Designing a nanobody against a bacterial cupin domain-containing protein

Target, a bacterial cupin domain-containing protein: MESFVVKRNACSHHEIFPGVHIYTAAGEAMMLSLVEFDPGAVVESHSHPHEQVGLLLEGELTFTIGDHQETVQPGDMWRIPGGVVHSAVAGDQPVKALDVFHPIREDYL

Starting nanobody, numbered sequentially along the chain: QVQLQESGGGLVQAGGSLRLSCAVSGITFIKYNMYWYRQAPGKQRELVAIIGRRGRIDYADSAKGRFTISRDNTKNTVYLQMDNLKPEDTAVYYCNAQRLARDYWGQGTQVTVSS

Co-folded model of the target and the binder:
Amino acid sequence: MESFVVKRNACSHHEIFPGVHIYTAAGEAMMLSLVEFDPGAVVESHSHPHEQVGLLLEGELTFTIGDHQETVQPGDMWRIPGGVVHSAVAGDQPVKALDVFHPIREDYL
Amino acid sequence: QVQLQESGGGLVQAGGSLRLSCAVSGITFIKYNMYWYRQAPGKQRELVAIIGRRGRIDYADSAKGRFTISRDNTKNTVYLQMDNLKPEDTAVYYCNAQRLARDYWGQGTQVTVSS
Repeated sequence: MESFVVKRNACSHHEIFPGVHIYTAAGEAMMLSLVEFDPGAVVESHSHPHEQVGLLLEGELTFTIGDHQETVQPGDMWRIPGGVVHSAVAGDQPVKALDVFHPIREDYL
Repeated sequence: QVQLQESGGGLVQAGGSLRLSCAVSGITFIKYNMYWYRQAPGKQRELVAIIGRRGRIDYADSAKGRFTISRDNTKNTVYLQMDNLKPEDTAVYYCNAQRLARDYWGQGTQVTVSS
């Protein structure tokens, strides 16, 4: 039986790109992914069918989503429809972000 | 080297059935989520079905009730059983494997549904 609270050290951890780390936990339909970027780290251009929404917690992050590019600040949010190509670049300070996926990305567990 | 090889496409009458297969080599198959997509002429590629590495299945609305995705981890193969086919299902069907940053596509197999 899984606990209701997933402590940080119980999250699944992956380095998905150099200097980009995720810490994940999932319920039945939704997944949280806490993302930590080293300064200047890059999430290279990619897509997935999972809808992704998120929020910047710390630092500065420049998104490219489809043809749109925008630098986001703490408190700003994004919504990326399934199938849309996107990438992100961290600024010169460490970045923390939170993503939510639906459906669950089982390869992130 | 990674290979995803789709097979089982062809010409079928409306109301008929086809079973697509995608044989996968060059990766640790059990760690990958597997996907079927399709692309009709002049249309964007669209998701058909997902089967995750732990067996979670999700369907696009157009596939629900008619298509069944499955995987056989002992044969490194993912399947799409397509029943009650309609002319609008005519498309090239693509197999896709994704794990973390890794993303691989097959070459596609043509499905043509005649009235």

All structures and binding outcomes here were predicted by computation, and none was measured.

Round 1. R56G rendered the binder far less sticky toward the target in the prediction. The binder's Arg56, in CDR2, had rested against target Ile104 and Glu106 and hydrogen-bonded to the backbone of Glu28. With glycine, no reliable complex emerged, probably because it removed that side chain and loosened the loop. The starting design remained the running best.

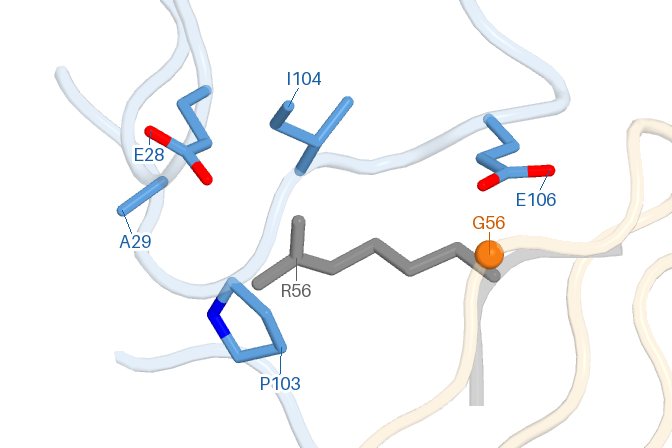
R56G near target Glu28, Ile104 and Glu106, with the old side chain gray, the new residue orange and the target's residues blue. Dashes in these pictures mark polar contacts in a single prediction; the text follows the consensus of the predictions, so the two can differ.

Round 2. The L100A variant was predicted to bind the target far worse and was dropped. Leu100, in the binder's CDR3, had nestled against target His14, Ile16 and Tyr108 while its backbone hydrogen-bonded to Asp107. Alanine was presumably too short to cover that patch, and the binder could no longer be placed with confidence.

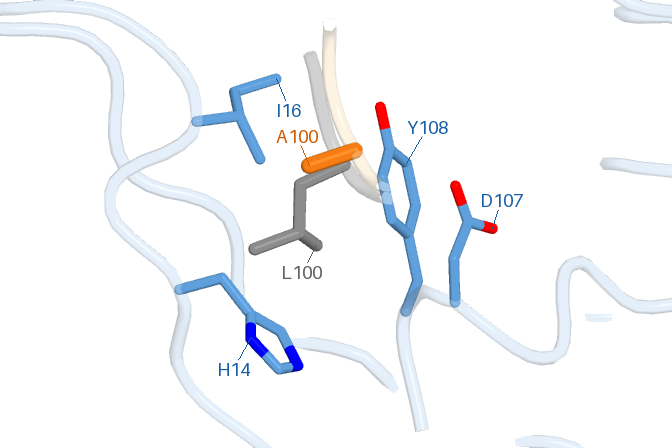
L100A with target His14, Ile16, Asp107 and Tyr108.

Round 3. Q98M made predicted binding weaker, so glutamine stayed. The binder's Gln98, in CDR3, had hydrogen-bonded to the backbone of target Ser47, whereas methionine lay against His48. In this setting, the added packing apparently did not repay the loss of the amide's polar contact.

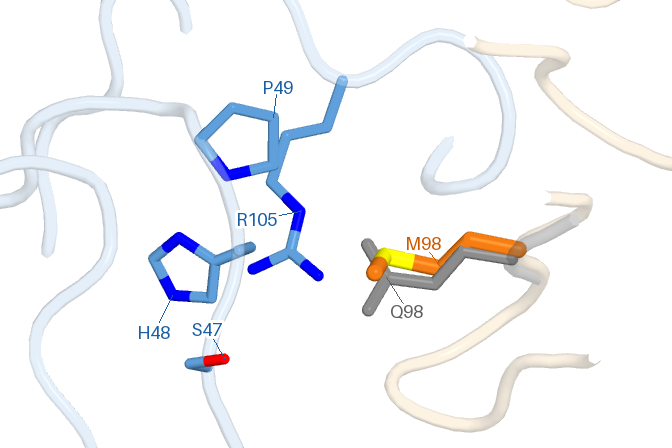
Q98M with target Ser47, His48, Pro49 and Arg105.

Round 4. The binder was modified through R99V, and its computed affinity fell sharply, leaving the running best unchanged. Arg99 in CDR3 had only grazed target Asp107, so lost contacts did not explain why the variant lacked a convincing bound position. Valine branches close to the backbone and may have distorted the loop carrying the binder's Leu100.

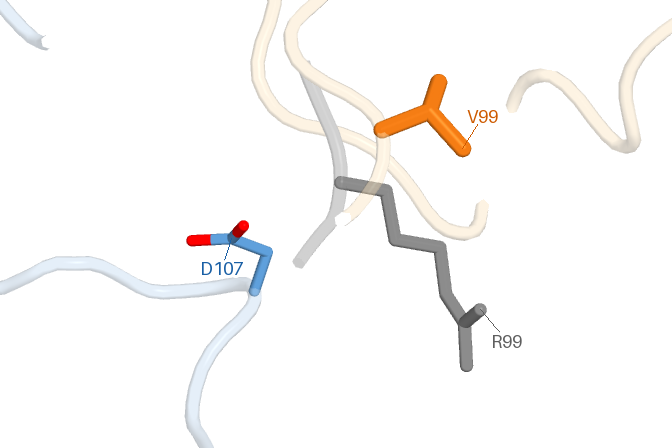
R99V laid onto the earlier design's pose, beside target Asp107.

Round 5. Y35H/R53H left the modelled binder less sticky toward the target and was set aside. In CDR1, Tyr35 had touched target Pro49 and His50, but the smaller histidine reached only Pro49. In CDR2, His53 kept the arginine's contacts with target Glu106 but lost its hydrogen bond to the Leu109 backbone. The binder's Asn33 also lost its bond to the target's Asp107 backbone, though binder Gln98 gained packing against target His48. Either replacement could have caused the decline.

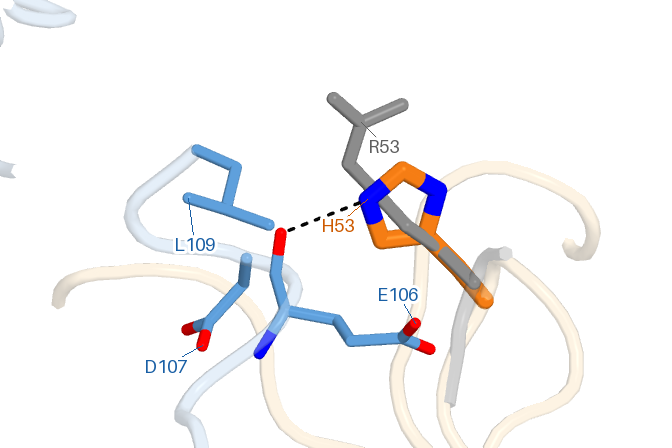
R53H with target Glu106, Asp107 and Leu109.

Round 6. The G52H variant was expected to bind much worse, had no dependable placement and was discarded. The binder's Gly52 made little contact with target Glu106, but it directly preceded CDR2 residues 53 to 56, whose backbone hydrogen-bonded to that glutamate. A histidine ring may have crowded or reshaped this turn.

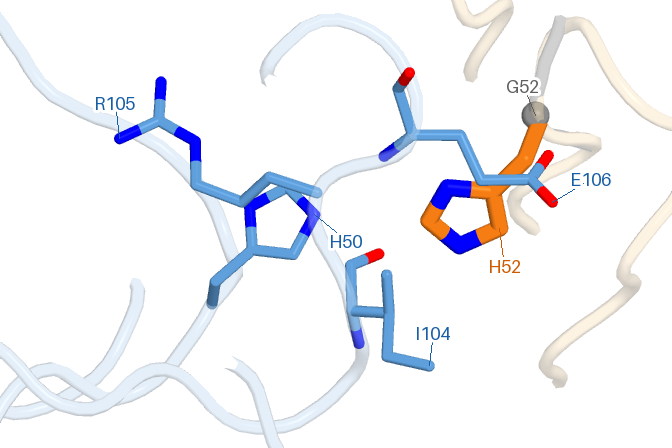
G52H laid onto the earlier design's pose, near target His50, Ile104, Arg105 and Glu106.

Round 7. Q98Y made computed binding much weaker and was not kept. The binder's slim, flexible glutamine had reached the backbone of target Ser47, while the tyrosine variant gave no trustworthy complex. Tyrosine can also donate a hydrogen bond, but its rigid ring probably fitted this space poorly.

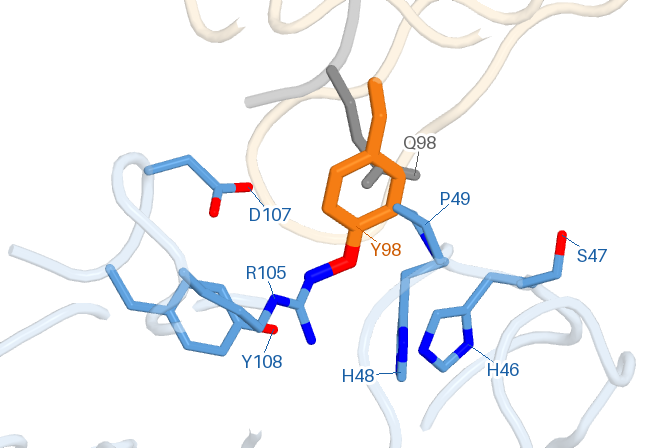
Q98Y among target Ser47, His48, Arg105 and Tyr108.

Round 8. With Y35L/L100P, the binder's predicted affinity fell steeply and its placement became uncertain, so the pair was dropped. Tyr35 had covered target Pro49 and His50, and Leu100 the patch around Ile16. Proline lacks the amide hydrogen that Leu100 probably donated to target Asp107, and leucine lacks tyrosine's flat face, but the two effects could not be separated.

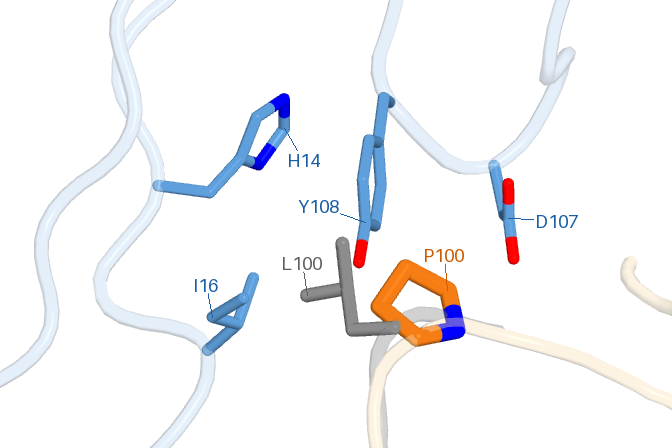
L100P with target His14, Ile16, Asp107 and Tyr108.

Round 9. G52Y/R53H rendered the binder far less sticky in the prediction, with no credible bound arrangement, and was rejected. The pair put a large ring at the entrance to the CDR2 turn around target Glu106 and removed the arginine that had reached Leu109. This fitted a need for glycine at binder position 52, though R53H could also have contributed.

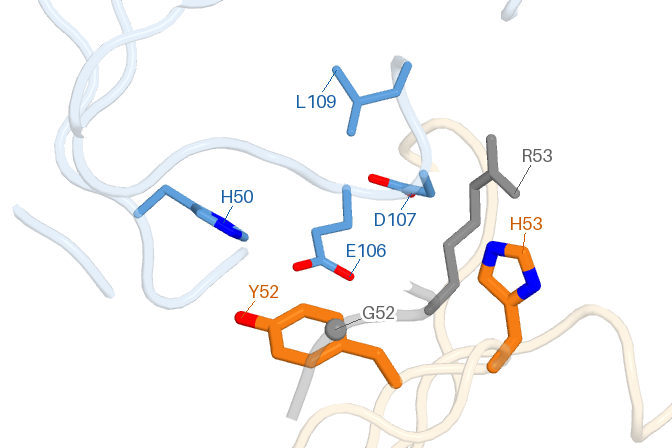
G52Y/R53H with target His50, Glu106, Asp107 and Leu109.

Round 10. The R56Y variant was predicted to bind far worse, so the starting design was still the running best. The binder's arginine had stretched past target Ile104 and Glu106 to the Glu28 backbone, whereas tyrosine yielded no well-defined complex. Taken with the glycine result, this suggested that the site needed a side chain, but one more slender and pliable than a ring.

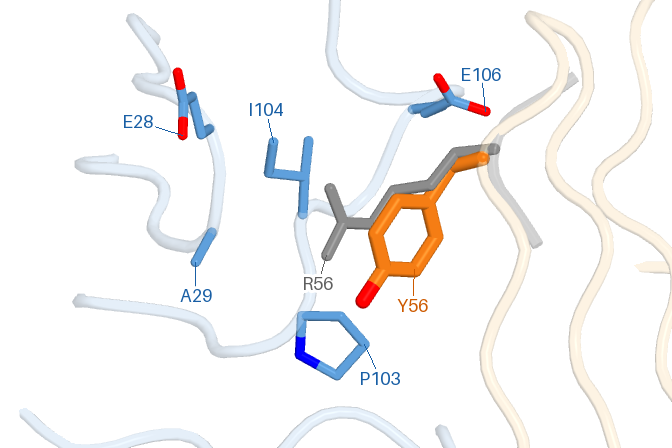
R56Y with target Glu28, Pro103, Ile104 and Glu106.

Round 11. R99Y made predicted binding stronger, and the variant became the running best. Where the binder's Arg99 had merely brushed target Asp107, tyrosine packed against it. A broad ring may have offered a better surface than a mobile arginine, whose positive charge had apparently done little for this acidic neighbour.

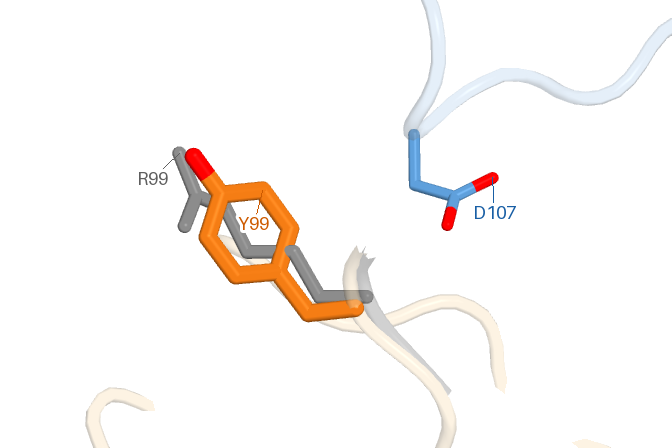
R99Y beside target Asp107.

Round 12. The binder was altered through Y99H, and its computed affinity held about steady, so Tyr99 was retained. Histidine made only glancing contact with target Asp107, which meant that tyrosine's closer packing could hardly be the whole explanation for the previous gain. Perhaps either aromatic residue suited the shape of CDR3.

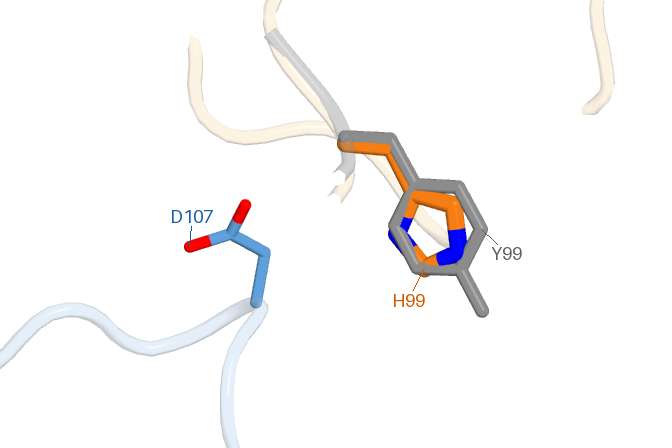
Y99H beside target Asp107.

Round 13. N33D rendered the modelled binder stickier toward the target and joined R99Y in the running best. In CDR1, Asn33 had touched and hydrogen-bonded to target Asp107. Aspartate lay against both Glu106 and Asp107 and hydrogen-bonded to their backbone. Elsewhere, binder Gln98 gained a hydrogen bond to target Arg105 and binder Ala101 met target His46, while binder Ile50 lost contact with target Pro49. An acid beside other acids would normally be repelled, but a carboxylate accepts hydrogen bonds well from backbone amides, and the new contacts apparently outweighed that cost.

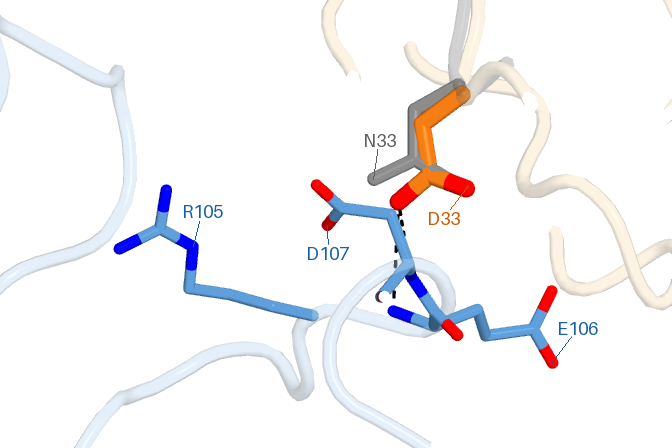
N33D with target Arg105, Glu106 and Asp107.

Round 14. The R56T variant was expected to bind worse and was not carried forward. Threonine held target Glu106 through both backbone and side chain, but gave up the arginine's contacts with Ile104 and the Glu28 backbone, probably for lack of length. The links from binder Gln98 to target Arg105 and from binder Ala101 to target His46 also disappeared.

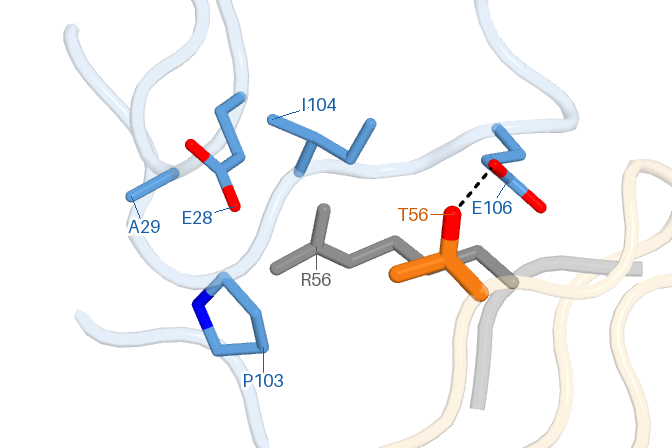
R56T with target Glu28, Ile104 and Glu106.

Round 15. A101T made computed binding weaker, so alanine stayed. In CDR3, Ala101 had sat against target Phe17 and His46, whereas threonine touched Ile16 and Phe17. The binder's Leu100 lost its own contact with target Ile16, and binder Gln98 lost its hydrogen bonds to target Ser47 and Arg105. The larger, branched side chain seemed to have displaced its neighbours.

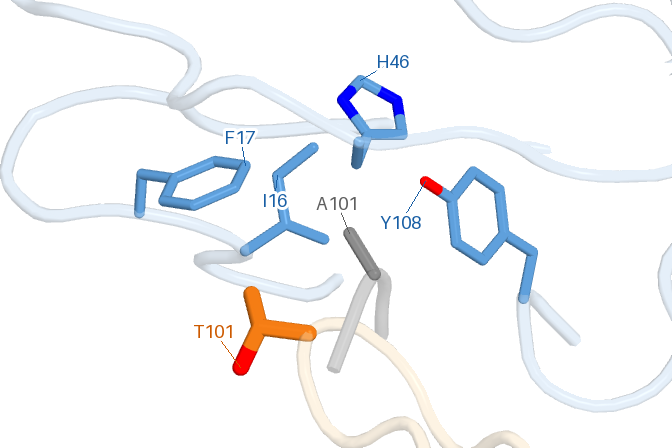
A101T with target Ile16, Phe17, His46 and Tyr108.

Round 16. With D33F/Y99L, predicted affinity fell heavily, no reliable complex formed, and the running best stood. Phenylalanine at binder position 33 could not reproduce aspartate's hydrogen bonds to the backbone of target Glu106 and Asp107. Leucine removed the ring of binder Tyr99, which by then only skimmed Asp107. The first loss was easier to rationalize, but neither replacement was tested alone.

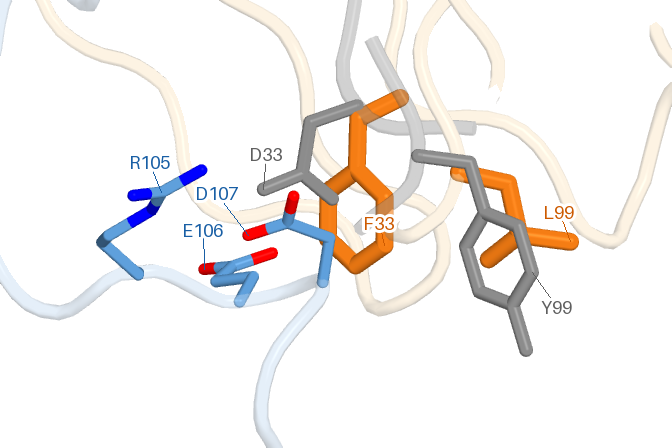
D33F/Y99L with target Arg105, Glu106 and Asp107.

Round 17. K31H/R54N left the binder far less sticky in the prediction and was discarded. Lys31 in CDR1 had scarcely met target Asp107, while Arg54 in CDR2 had lain against Glu106 and Leu109 and bonded to Glu106 through its backbone. The variant could not be docked convincingly. Losing the arginine's packing, or positive charge near this acidic stretch, may have mattered, though each replacement's share was unknown.

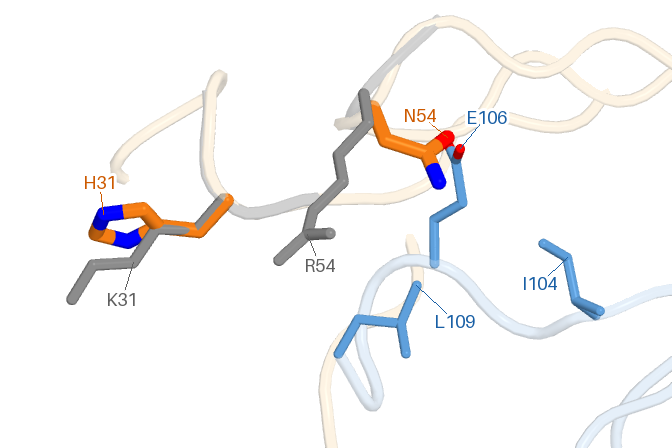
K31H/R54N laid onto the earlier design's pose, near target Ile104, Glu106 and Leu109.

Round 18. The D58Y/Q98M variant was predicted to bind better and became the running best. In CDR2, Tyr58 touched target Pro103 as aspartate had, and aromatic rings generally pair well with proline. Binder Met98 traded glutamine's hydrogen bonds to target Ser47 and Arg105 for packing against His48. The binder's framework Tyr37 gained contact with target Pro49, while binder Ala101 lost target His46. Since Q98M alone had hurt in round 3, D58Y was a plausible source of the gain, but the background had changed and neither replacement was isolated here.

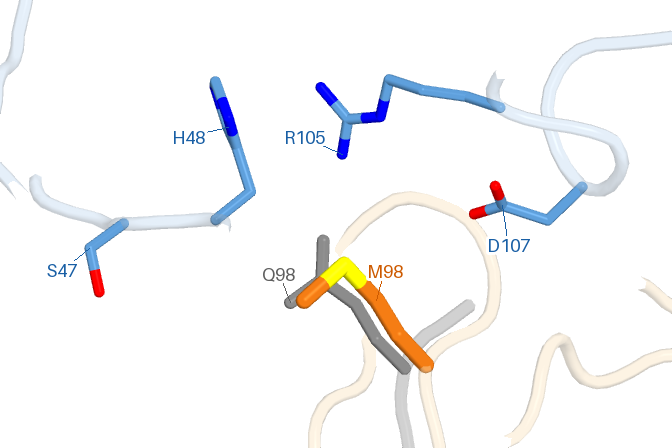
Q98M with target Ser47, His48, Arg105 and Asp107.

Round 19. R56M made predicted binding little different, so Arg56 stayed in the running best. Methionine lost the hydrogen bond to the backbone of target Glu28, but kept the contacts with Glu106 and added packing against Pro103 and Ile104. Binder Arg102 gained a hydrogen bond to the target's Ile16 backbone, and binder Tyr37 lost target Pro49. Length and flexibility therefore seemed more important than charge at position 56.

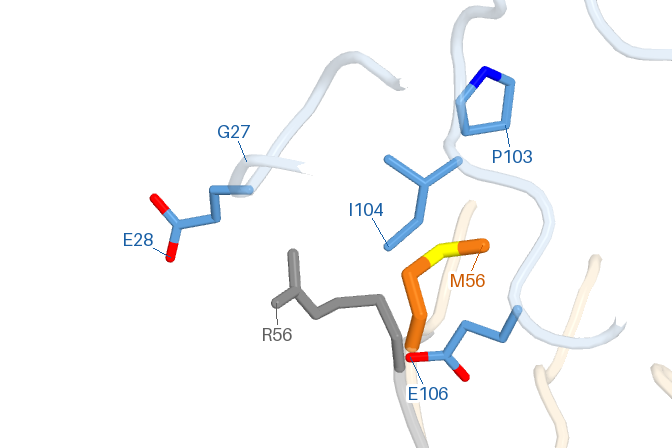
R56M with target Glu28, Pro103, Ile104 and Glu106.

The best design overall carried N33D/D58Y/Q98M/R99Y, had a confidently modelled interface and was predicted to bind far better than the start.

Its sequence: QVQLQESGGGLVQAGGSLRLSCAVSGITFIKYDMYWYRQAPGKQRELVAIIGRRGRIYYADSAKGRFTISRDNTKNTVYLQMDNLKPEDTAVYYCNAMYLARDYWGQGTQVTVSS

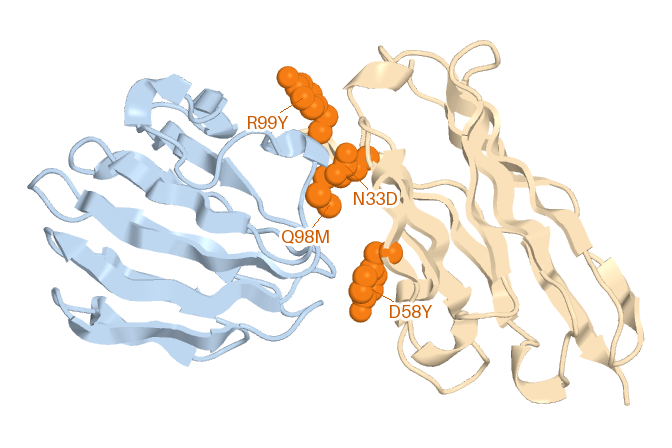
The whole final complex, with the target pale blue, the binder pale orange and the side chains of N33D/D58Y/Q98M/R99Y as orange spheres.

The predictions favored a binder that gripped the target's C-terminal stretch, especially Glu106 and Asp107. The backbone of binder residues 53 to 56 cradled Glu106, with glycine preferred at 52 and a long, flexible arginine or methionine at 56. Arginines remained at 53 and 54, though they were only ever replaced in pairs with other positions. At binder position 33, aspartate bonding to the target's backbone was favored despite the nearby like charges.

Around that polar core, the predictions favored close packing: binder Leu100 on target His14, Ile16 and Tyr108, a small Ala101 on target Phe17, and an aromatic residue at binder position 99. The best design also set its Tyr35, Tyr37 and Leu47 against target Pro49, with Tyr58 on target Pro103 and Met98 on target His48, the last two supported only as a pair. The changes to avoid, according to the predictions, were rings at binder position 52, tyrosine at 56 or 98, shortened side chains at 56 or 100, and branching close to the backbone at 99 or 101.